Q: What chemical problem does this site pose?

A: The target, a ubiquitin-like domain-containing protein from asterids, offers a mostly helical surface where greasy patches lie among acidic and polar side chains. A nanobody must cover the former while giving the latter hydrogen-bond partners. All structures here, and all effects on binding, are computer predictions rather than measurements.

Q: The target sequence is: MVRIHVKHGGGSDGDGEFLYDTETSSTIDEIAKDIIEIANLQSKIQCFAVEFESHLSKLQGDPKVMSLVRALSEATSYASKDQVIHNKPLSLYVLRNHTRNIEKEYLVTHSVMGLSSSNLQQFLSDLQILEENTVQLLWAGKELTRGKKLCDFIGRNEKTKIVIRLQSPIPPPASLTGGEKC

The starting nanobody, our first reference, is: QVQLVESGGGSVQAGGSLRLSCAASGNVAFLLAMGWFRQGPGKEREGVASIIIVNGDTYYTDSVKGRFTISQDNAKNTIYLQMNSLKPEDTAMYFCAGLGLSGWSASDEEDYAYWGRGTQVTVSS

A model of the two together, with the target as the first chain:
Amino acid sequence: MVRIHVKHGGGSDGDGEFLYDTETSSTIDEIAKDIIEIANLQSKIQCFAVEFESHLSKLQGDPKVMSLVRALSEATSYASKDQVIHNKPLSLYVLRNHTRNIEKEYLVTHSVMGLSSSNLQQFLSDLQILEENTVQLLWAGKELTRGKKLCDFIGRNEKTKIVIRLQSPIPPPASLTGGEKC
Amino acid sequence: QVQLVESGGGSVQAGGSLRLSCAASGNVAFLLAMGWFRQGPGKEREGVASIIIVNGDTYYTDSVKGRFTISQDNAKNTIYLQMNSLKPEDTAMYFCAGLGLSGWSASDEEDYAYWGRGTQVTVSS
Repeated sequence: MVRIHVKHGGGSDGDGEFLYDTETSSTIDEIAKDIIEIANLQSKIQCFAVEFESHLSKLQGDPKVMSLVRALSEATSYASKDQVIHNKPLSLYVLRNHTRNIEKEYLVTHSVMGLSSSNLQQFLSDLQILEENTVQLLWAGKELTRGKKLCDFIGRNEKTKIVIRLQSPIPPPASLTGGEKC
Repeated sequence: QVQLVESGGGSVQAGGSLRLSCAASGNVAFLLAMGWFRQGPGKEREGVASIIIVNGDTYYTDSVKGRFTISQDNAKNTIYLQMNSLKPEDTAMYFCAGLGLSGWSASDEEDYAYWGRGTQVTVSS
């Protein structure tokens, strides 16, 4: 299995990263689909944690609130960049489940927080979502182009470790430094 | 707001053991993680061990693996650091730290919002 260290983020701070395992025979299209979705889910979970903390701290002790806090804690501990340090790749399936669980708990809890069900999308309004068909995969100053296989660029050694940066071809409007996470 | 109070520091001969405690109070339900950091003489502060409160996962810096054990007692909102086979290199001020819900990385000192005053550990040869 080739281990890819994926880096993403719009600012100079370099605020998103994870590990992804694949095979040299995988297409760039398959890899891009997976790592872009993982990056977006990782950013979404971080955004939820940041946005919800201020609302939740006012409601300490409420059993419904604690269920949402637990869902956020489990998702954040899984999705954080600590898994890079601990050499643990992220699973798209697990991330999807964490995100769905947060959204489910929000729907049960939002009225206790004085919020509407639609405020969830408002919390994501400043989050920069990477678009699957336009995001570039950059490796060692090269773009890994769709329609080719990973082995066309790095060969067939499955013990290879590489760094890929995700980059949008047209920068969105400037985000607040440190506030990009929401 | 969360307050952290360390205890259990002291002096011990090389090869000895100490157990540090850190009691958390205040808005403790919103702690994602707690950990221990240390700063030795003339050195920068470094992470030692951390624990994820919700699931009990633990992490250690390489120099203490097999010698130190972090644990938690959630009923008391307290973490412990059992330090065995102590070496003179372990001499440092040990700080308890807390990672809030909006913190991201338990391994990144800058993400920790809450800090105790520290407790001194001195290991003589």

How do they meet?

A: Numbering each chain sequentially, the nanobody's CDR1 lies near the target's Leu56 and Met66, CDR2 runs from Ser73 to His86, and CDR3 hydrogen-bonds to Glu53 and Asp82. Mutations are always in the nanobody, and the residues they contact are the target's.

Q: What do Y59S in CDR2 and L101V and S102G in CDR3 do? Tyr59 rests on His86, while Leu101 and Ser102 hydrogen-bond to Glu53.

A: They are predicted to diminish binding. Ser59 leaves His86, and of the Glu53 bonds only the backbone one from 102 survives. The smaller side chains probably loosen both areas.

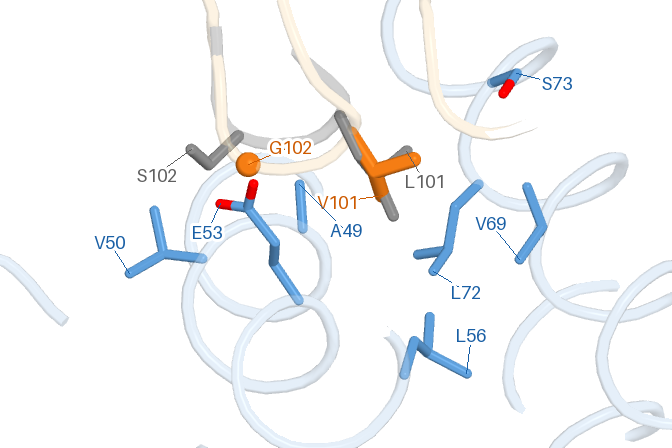
L101V and S102G near Glu53 and Leu72, with old side chains gray, new ones orange and target residues blue. Here and below, any dashes link polar atoms that lie close in one sampled model; some don't hold up in repeat predictions, and the text doesn't count them.

Q: And Y59R with S107G? Tyr59 contacts His86, and Ser107 in CDR3 hydrogen-bonds to Asp82.

A: This is a far poorer predicted binder. No reliable pose emerges, so contacts cannot explain it.

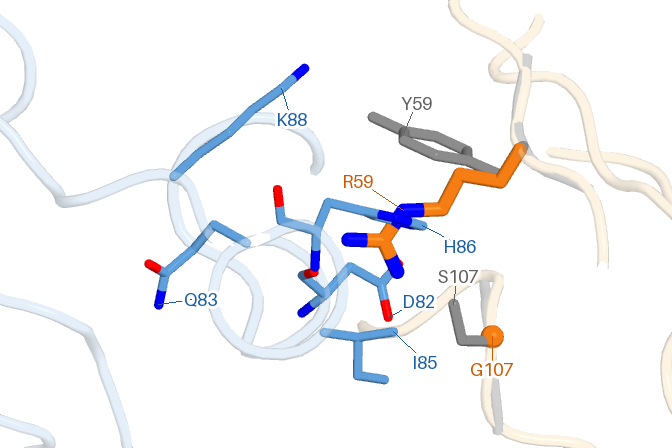
S107G and Y59R, overlaid on the reference pose, near Asp82 and His86.

Q: What about W104Q and S107I in CDR3? Trp104 spreads across Gln46, Thr76, Lys81 and their neighbors, and Ser107 bonds to Asp82.

A: The pair is predicted to boost binding and becomes the reference. Gln104 keeps Gln46 and gains a backbone hydrogen bond to Ser80, while Ile107 lies against Asp82 and Ile85. A nonpolar partner for Ile85 and less bulk in a polar area may outweigh the lost contacts, including the salt bridge from the nanobody's Asp108 to Lys81.

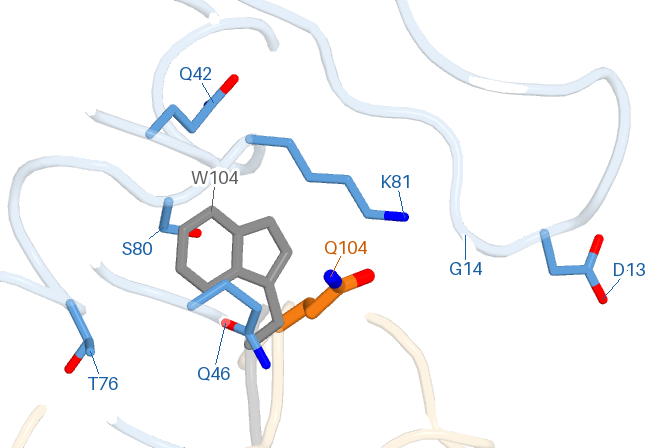
W104Q among Gln46, Thr76, Ser80 and Lys81.

Q: How do A29I and G100H fare? Ala29 in CDR1 touches Met66, and Gly100 in CDR3 grazes Glu53.

A: Predicted binding is essentially unchanged, so the reference stays. Ile29 adds Gln60 and His100 bonds to Glu53, but the nanobody's Leu101 loses its own bond there, perhaps an even trade.

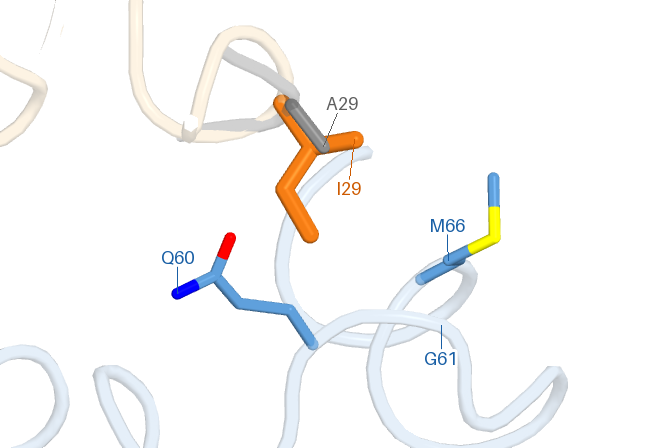
A29I beside Gln60 and Met66.

Q: What of F30L and D111Y? Phe30 in CDR1 covers Leu56, Gln60, Met66 and Val69, while Asp111 in CDR3 has no lasting partner.

A: They are predicted to stabilize the complex, and both carry forward. Leu30 fits against Leu56, Ser57 and Val69. Tyr111 hydrogen-bonds to Lys81, whose backbone now pairs with that of the nanobody's Gln104. Either a neater CDR1 fit or the Lys81 contacts could be responsible.

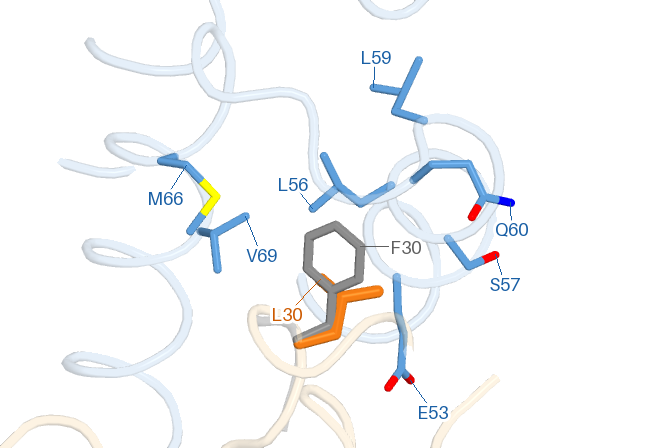
F30L near Leu56, Ser57 and Val69.

Q: And N55W, T58I and Y59W in CDR2? Asn55 skims Ser77, Thr58 skims His86, and Tyr59 rests on it.

A: The result is a poorer predicted binder. Trp55 reaches Glu74 and Ser77, but Trp59 only brushes His86, and the nanobody's Gln104 loses Lys81. The added bulk may shift the binder.

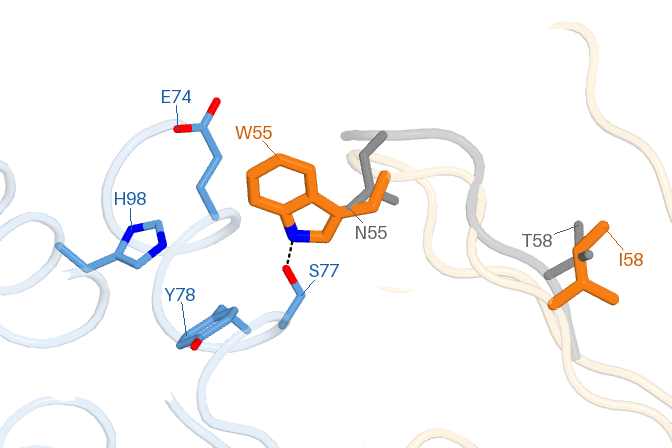
N55W and T58I near Glu74 and Ser77.

Q: What happens with L32F, G100E and S105H? Leu32 in CDR1 contacts Ser73, Gly100 lies near Glu53, and Ser105 in CDR3 bonds to Asp82.

A: They are predicted to destabilize the complex severely. Without a dependable pose, repulsion between the new Glu100 and Glu53 is only a guess.

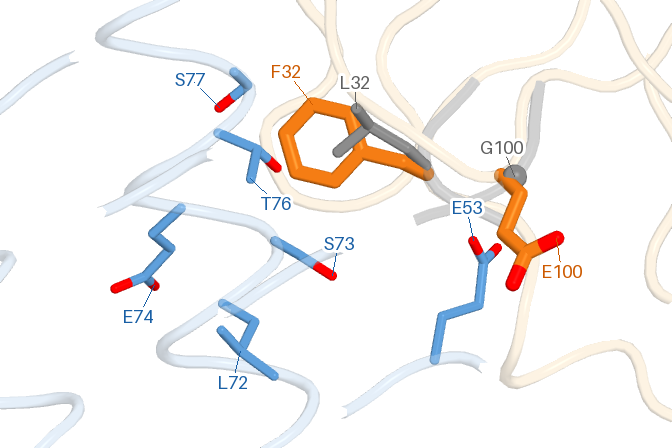
L32F and G100E, overlaid on the reference pose, near Ser73 and Glu53.

Q: How about N27Y, L32I and Y111W? Asn27 in CDR1 touches Gln60, Leu32 touches Ser73, and Tyr111 bonds to Lys81.

A: These are predicted to diminish binding. Tyr27 bonds to the Leu56 backbone and Ile32 keeps Ser73, but both hydrogen bonds to Lys81 disappear. That may contribute, though the cause is unclear.

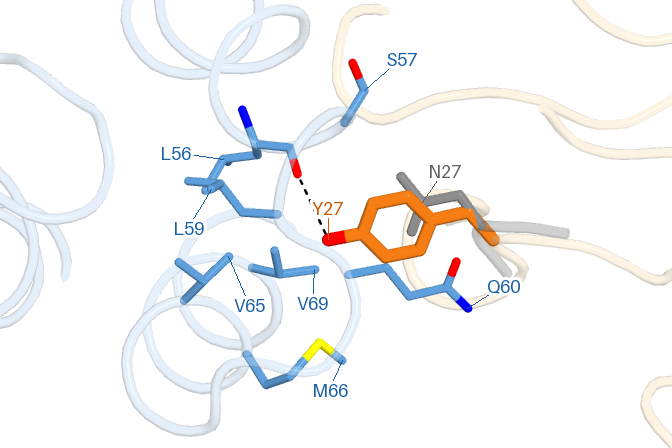
N27Y beside Leu56, Ser57 and Gln60.

Q: And A29F, L32Q and Y111H? The old residues meet Met66, Ser73 and Lys81, respectively.

A: This is a better predicted binder and the new reference. Phe29 spans Leu56, Gln60, Gly61 and Met66, and Gln32 hydrogen-bonds to Thr76. His111 hardly reaches Lys81, and the nanobody's Gln104 switches back to Ser80. Covering the greasy patch and pairing an amide with a hydroxyl plausibly outweigh losing the Lys81 bonds.

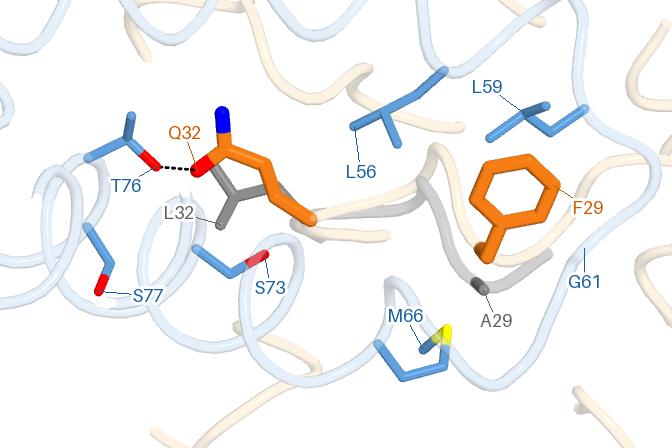
A29F and L32Q near Leu56, Met66 and Thr76.

Q: What do I52T, S102Q and I107R do? Ile52 in CDR2 leans on Ser77, Ser102 bonds to Gln46 and Glu53, and Ile107 contacts Asp82 and Ile85.

A: They are predicted to diminish binding sharply. Gln102 keeps those bonds, but Thr52 pulls back from Ser77, and Arg107 loses Asp82 despite their opposite charges. Giving up both isoleucines may be the cost.

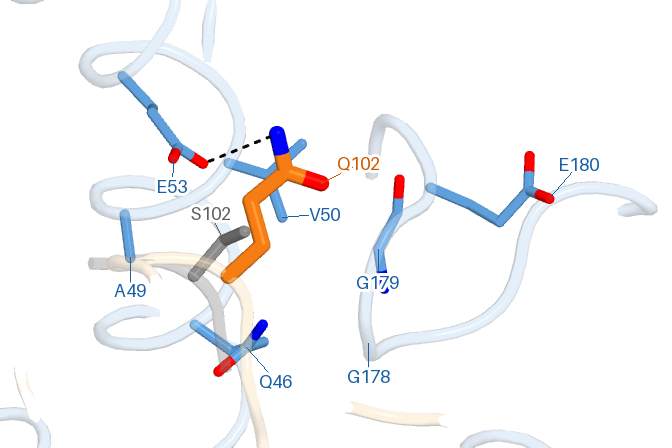
S102Q near Gln46, Val50 and Glu53.

Q: What about Y59V and A106I? Tyr59 sits on His86, and the backbone of Ala106 in CDR3 bonds to Asp82.

A: The complex is predicted to be greatly destabilized. Both contacts persist, so they leave the drop unexplained.

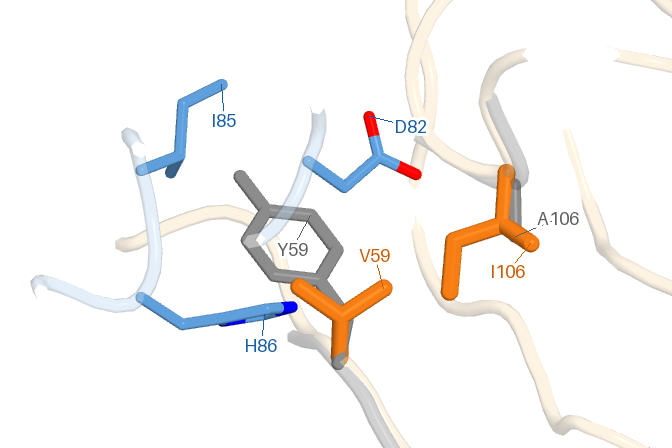
Y59V and A106I near Asp82 and His86.

Q: And T58N, S102G and E110N? Thr58 grazes His86, Ser102 meets Gln46, Ala49, Val50 and Glu53, and Glu110 in CDR3 has no steady partner.

A: Predicted binding holds about level, and the reference stays. Gly102 retains the backbone bonds to Gln46 and Glu53, suggesting that these matter more than the serine hydroxyl.

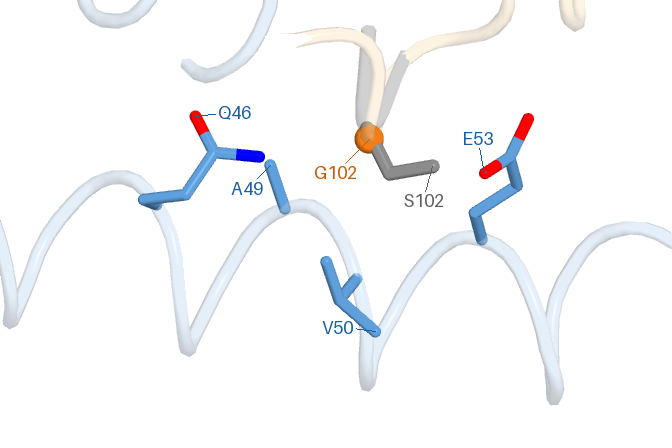
S102G near Gln46 and Glu53.

Q: How do L30F, I52S and S102F fare? Leu30 contacts Leu56 and Ser57, Ile52 contacts Ser77, and Ser102 bonds to Gln46 and Glu53.

A: They make a much poorer predicted binder. The pose is too uncertain to show why, though Phe102 might crowd the helix.

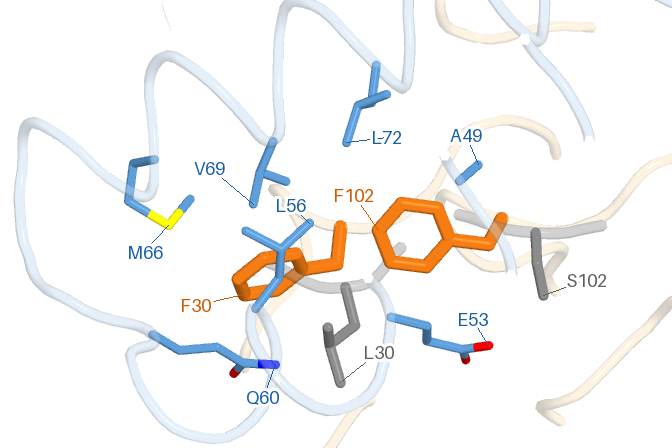
S102F and L30F near Glu53 and Leu56.

Q: What of F29T, V54N and I107V? Phe29 covers the Leu56 and Met66 patch, Val54 in CDR2 touches Ser73 and Glu74, and Ile107 meets Asp82 and Ile85.

A: Together they are predicted to diminish binding greatly. Thr29 keeps only Met66, and Val107 only Ile85. Asn54 hydrogen-bonds to Ser73 and Ser77, apparently too little to repay the lost packing.

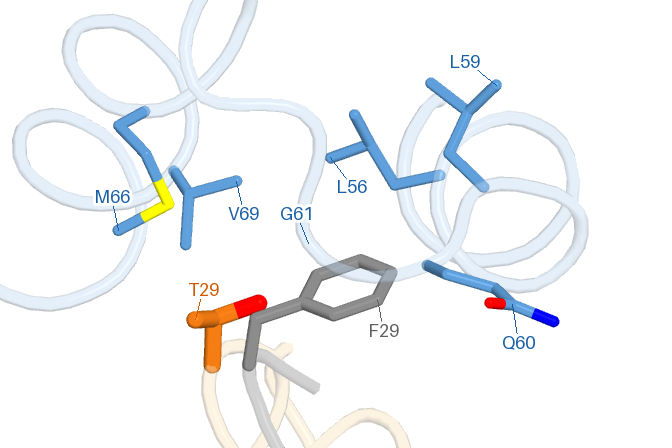
F29T near Leu56, Gln60 and Met66.

Q: And S105I, I107Q and E110D? Ser105 and Ile107 both bond to Asp82, while Glu110 makes no regular contact.

A: These are predicted to destabilize the complex strongly. Ile105 touches Ser80, Gln107 finds no stable partner, and CDR3 loses its bonds to Asp82. That carboxylate now lies near the nanobody's Asp57, probably adding repulsion.

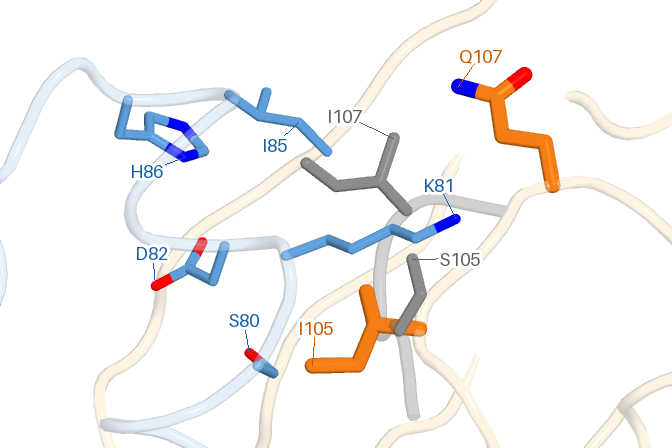
S105I and I107Q near Ser80, Asp82 and Ile85.

Q: What about G100N, S102R and A106G? Gly100 skims Glu53, Ser102 bonds to it and Gln46, and Ala106 bonds to Asp82.

A: This design is a poorer predicted binder. Gly106 keeps its bond and Arg102 forms a salt bridge with Glu180, but positions 101 and 102 stop bonding to Glu53, likely the greater loss.

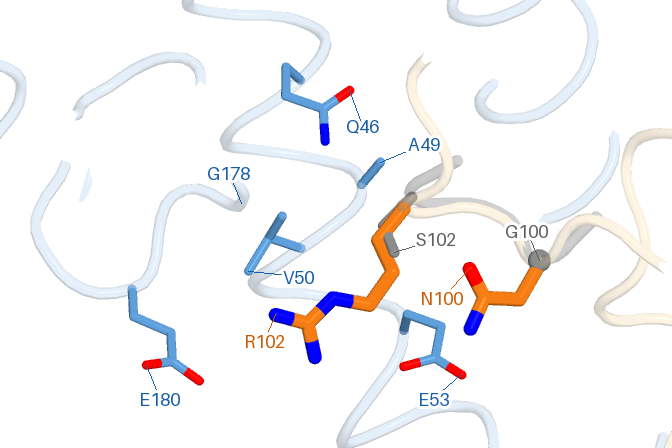
S102R and G100N near Glu53 and Glu180.

Q: Which design is best overall?

A: The one carrying A29F, F30L, L32Q, W104Q, S107I and D111H. It is a far better predicted binder than the start, with a confidently modelled interface.

Its sequence is: QVQLVESGGGSVQAGGSLRLSCAASGNVFLLQAMGWFRQGPGKEREGVASIIIVNGDTYYTDSVKGRFTISQDNAKNTIYLQMNSLKPEDTAMYFCAGLGLSGQSAIDEEHYAYWGRGTQVTVSS

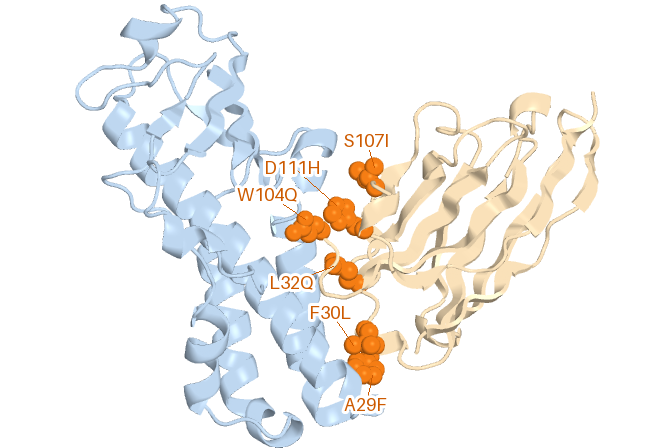
The final complex, with the target pale blue, the nanobody pale orange and changed side chains as orange spheres.

Q: What does this target want from a binder?

A: The predictions favor nonpolar cover for the target's Leu56 and Met66, supplied by Phe29 and Leu30, and an amide at 32 for Thr76. In CDR2 they favor keeping Ile52 against Ser77, Val54 against Ser73 and Glu74, and Tyr59 against His86.

In CDR3, they favor backbone bonds from 101 and 102 to Glu53, a small residue at 102, glutamine at 104, and Ser105 and Ala106 bonding to Asp82, with Ile107 reaching Ile85.

They disfavor replacing Tyr59 or Ile107, leaving Glu53 or Asp82 without partners, and trading nonpolar packing for extra hydrogen bonds. Because mutations always come in groups here, each single-position preference remains an inference.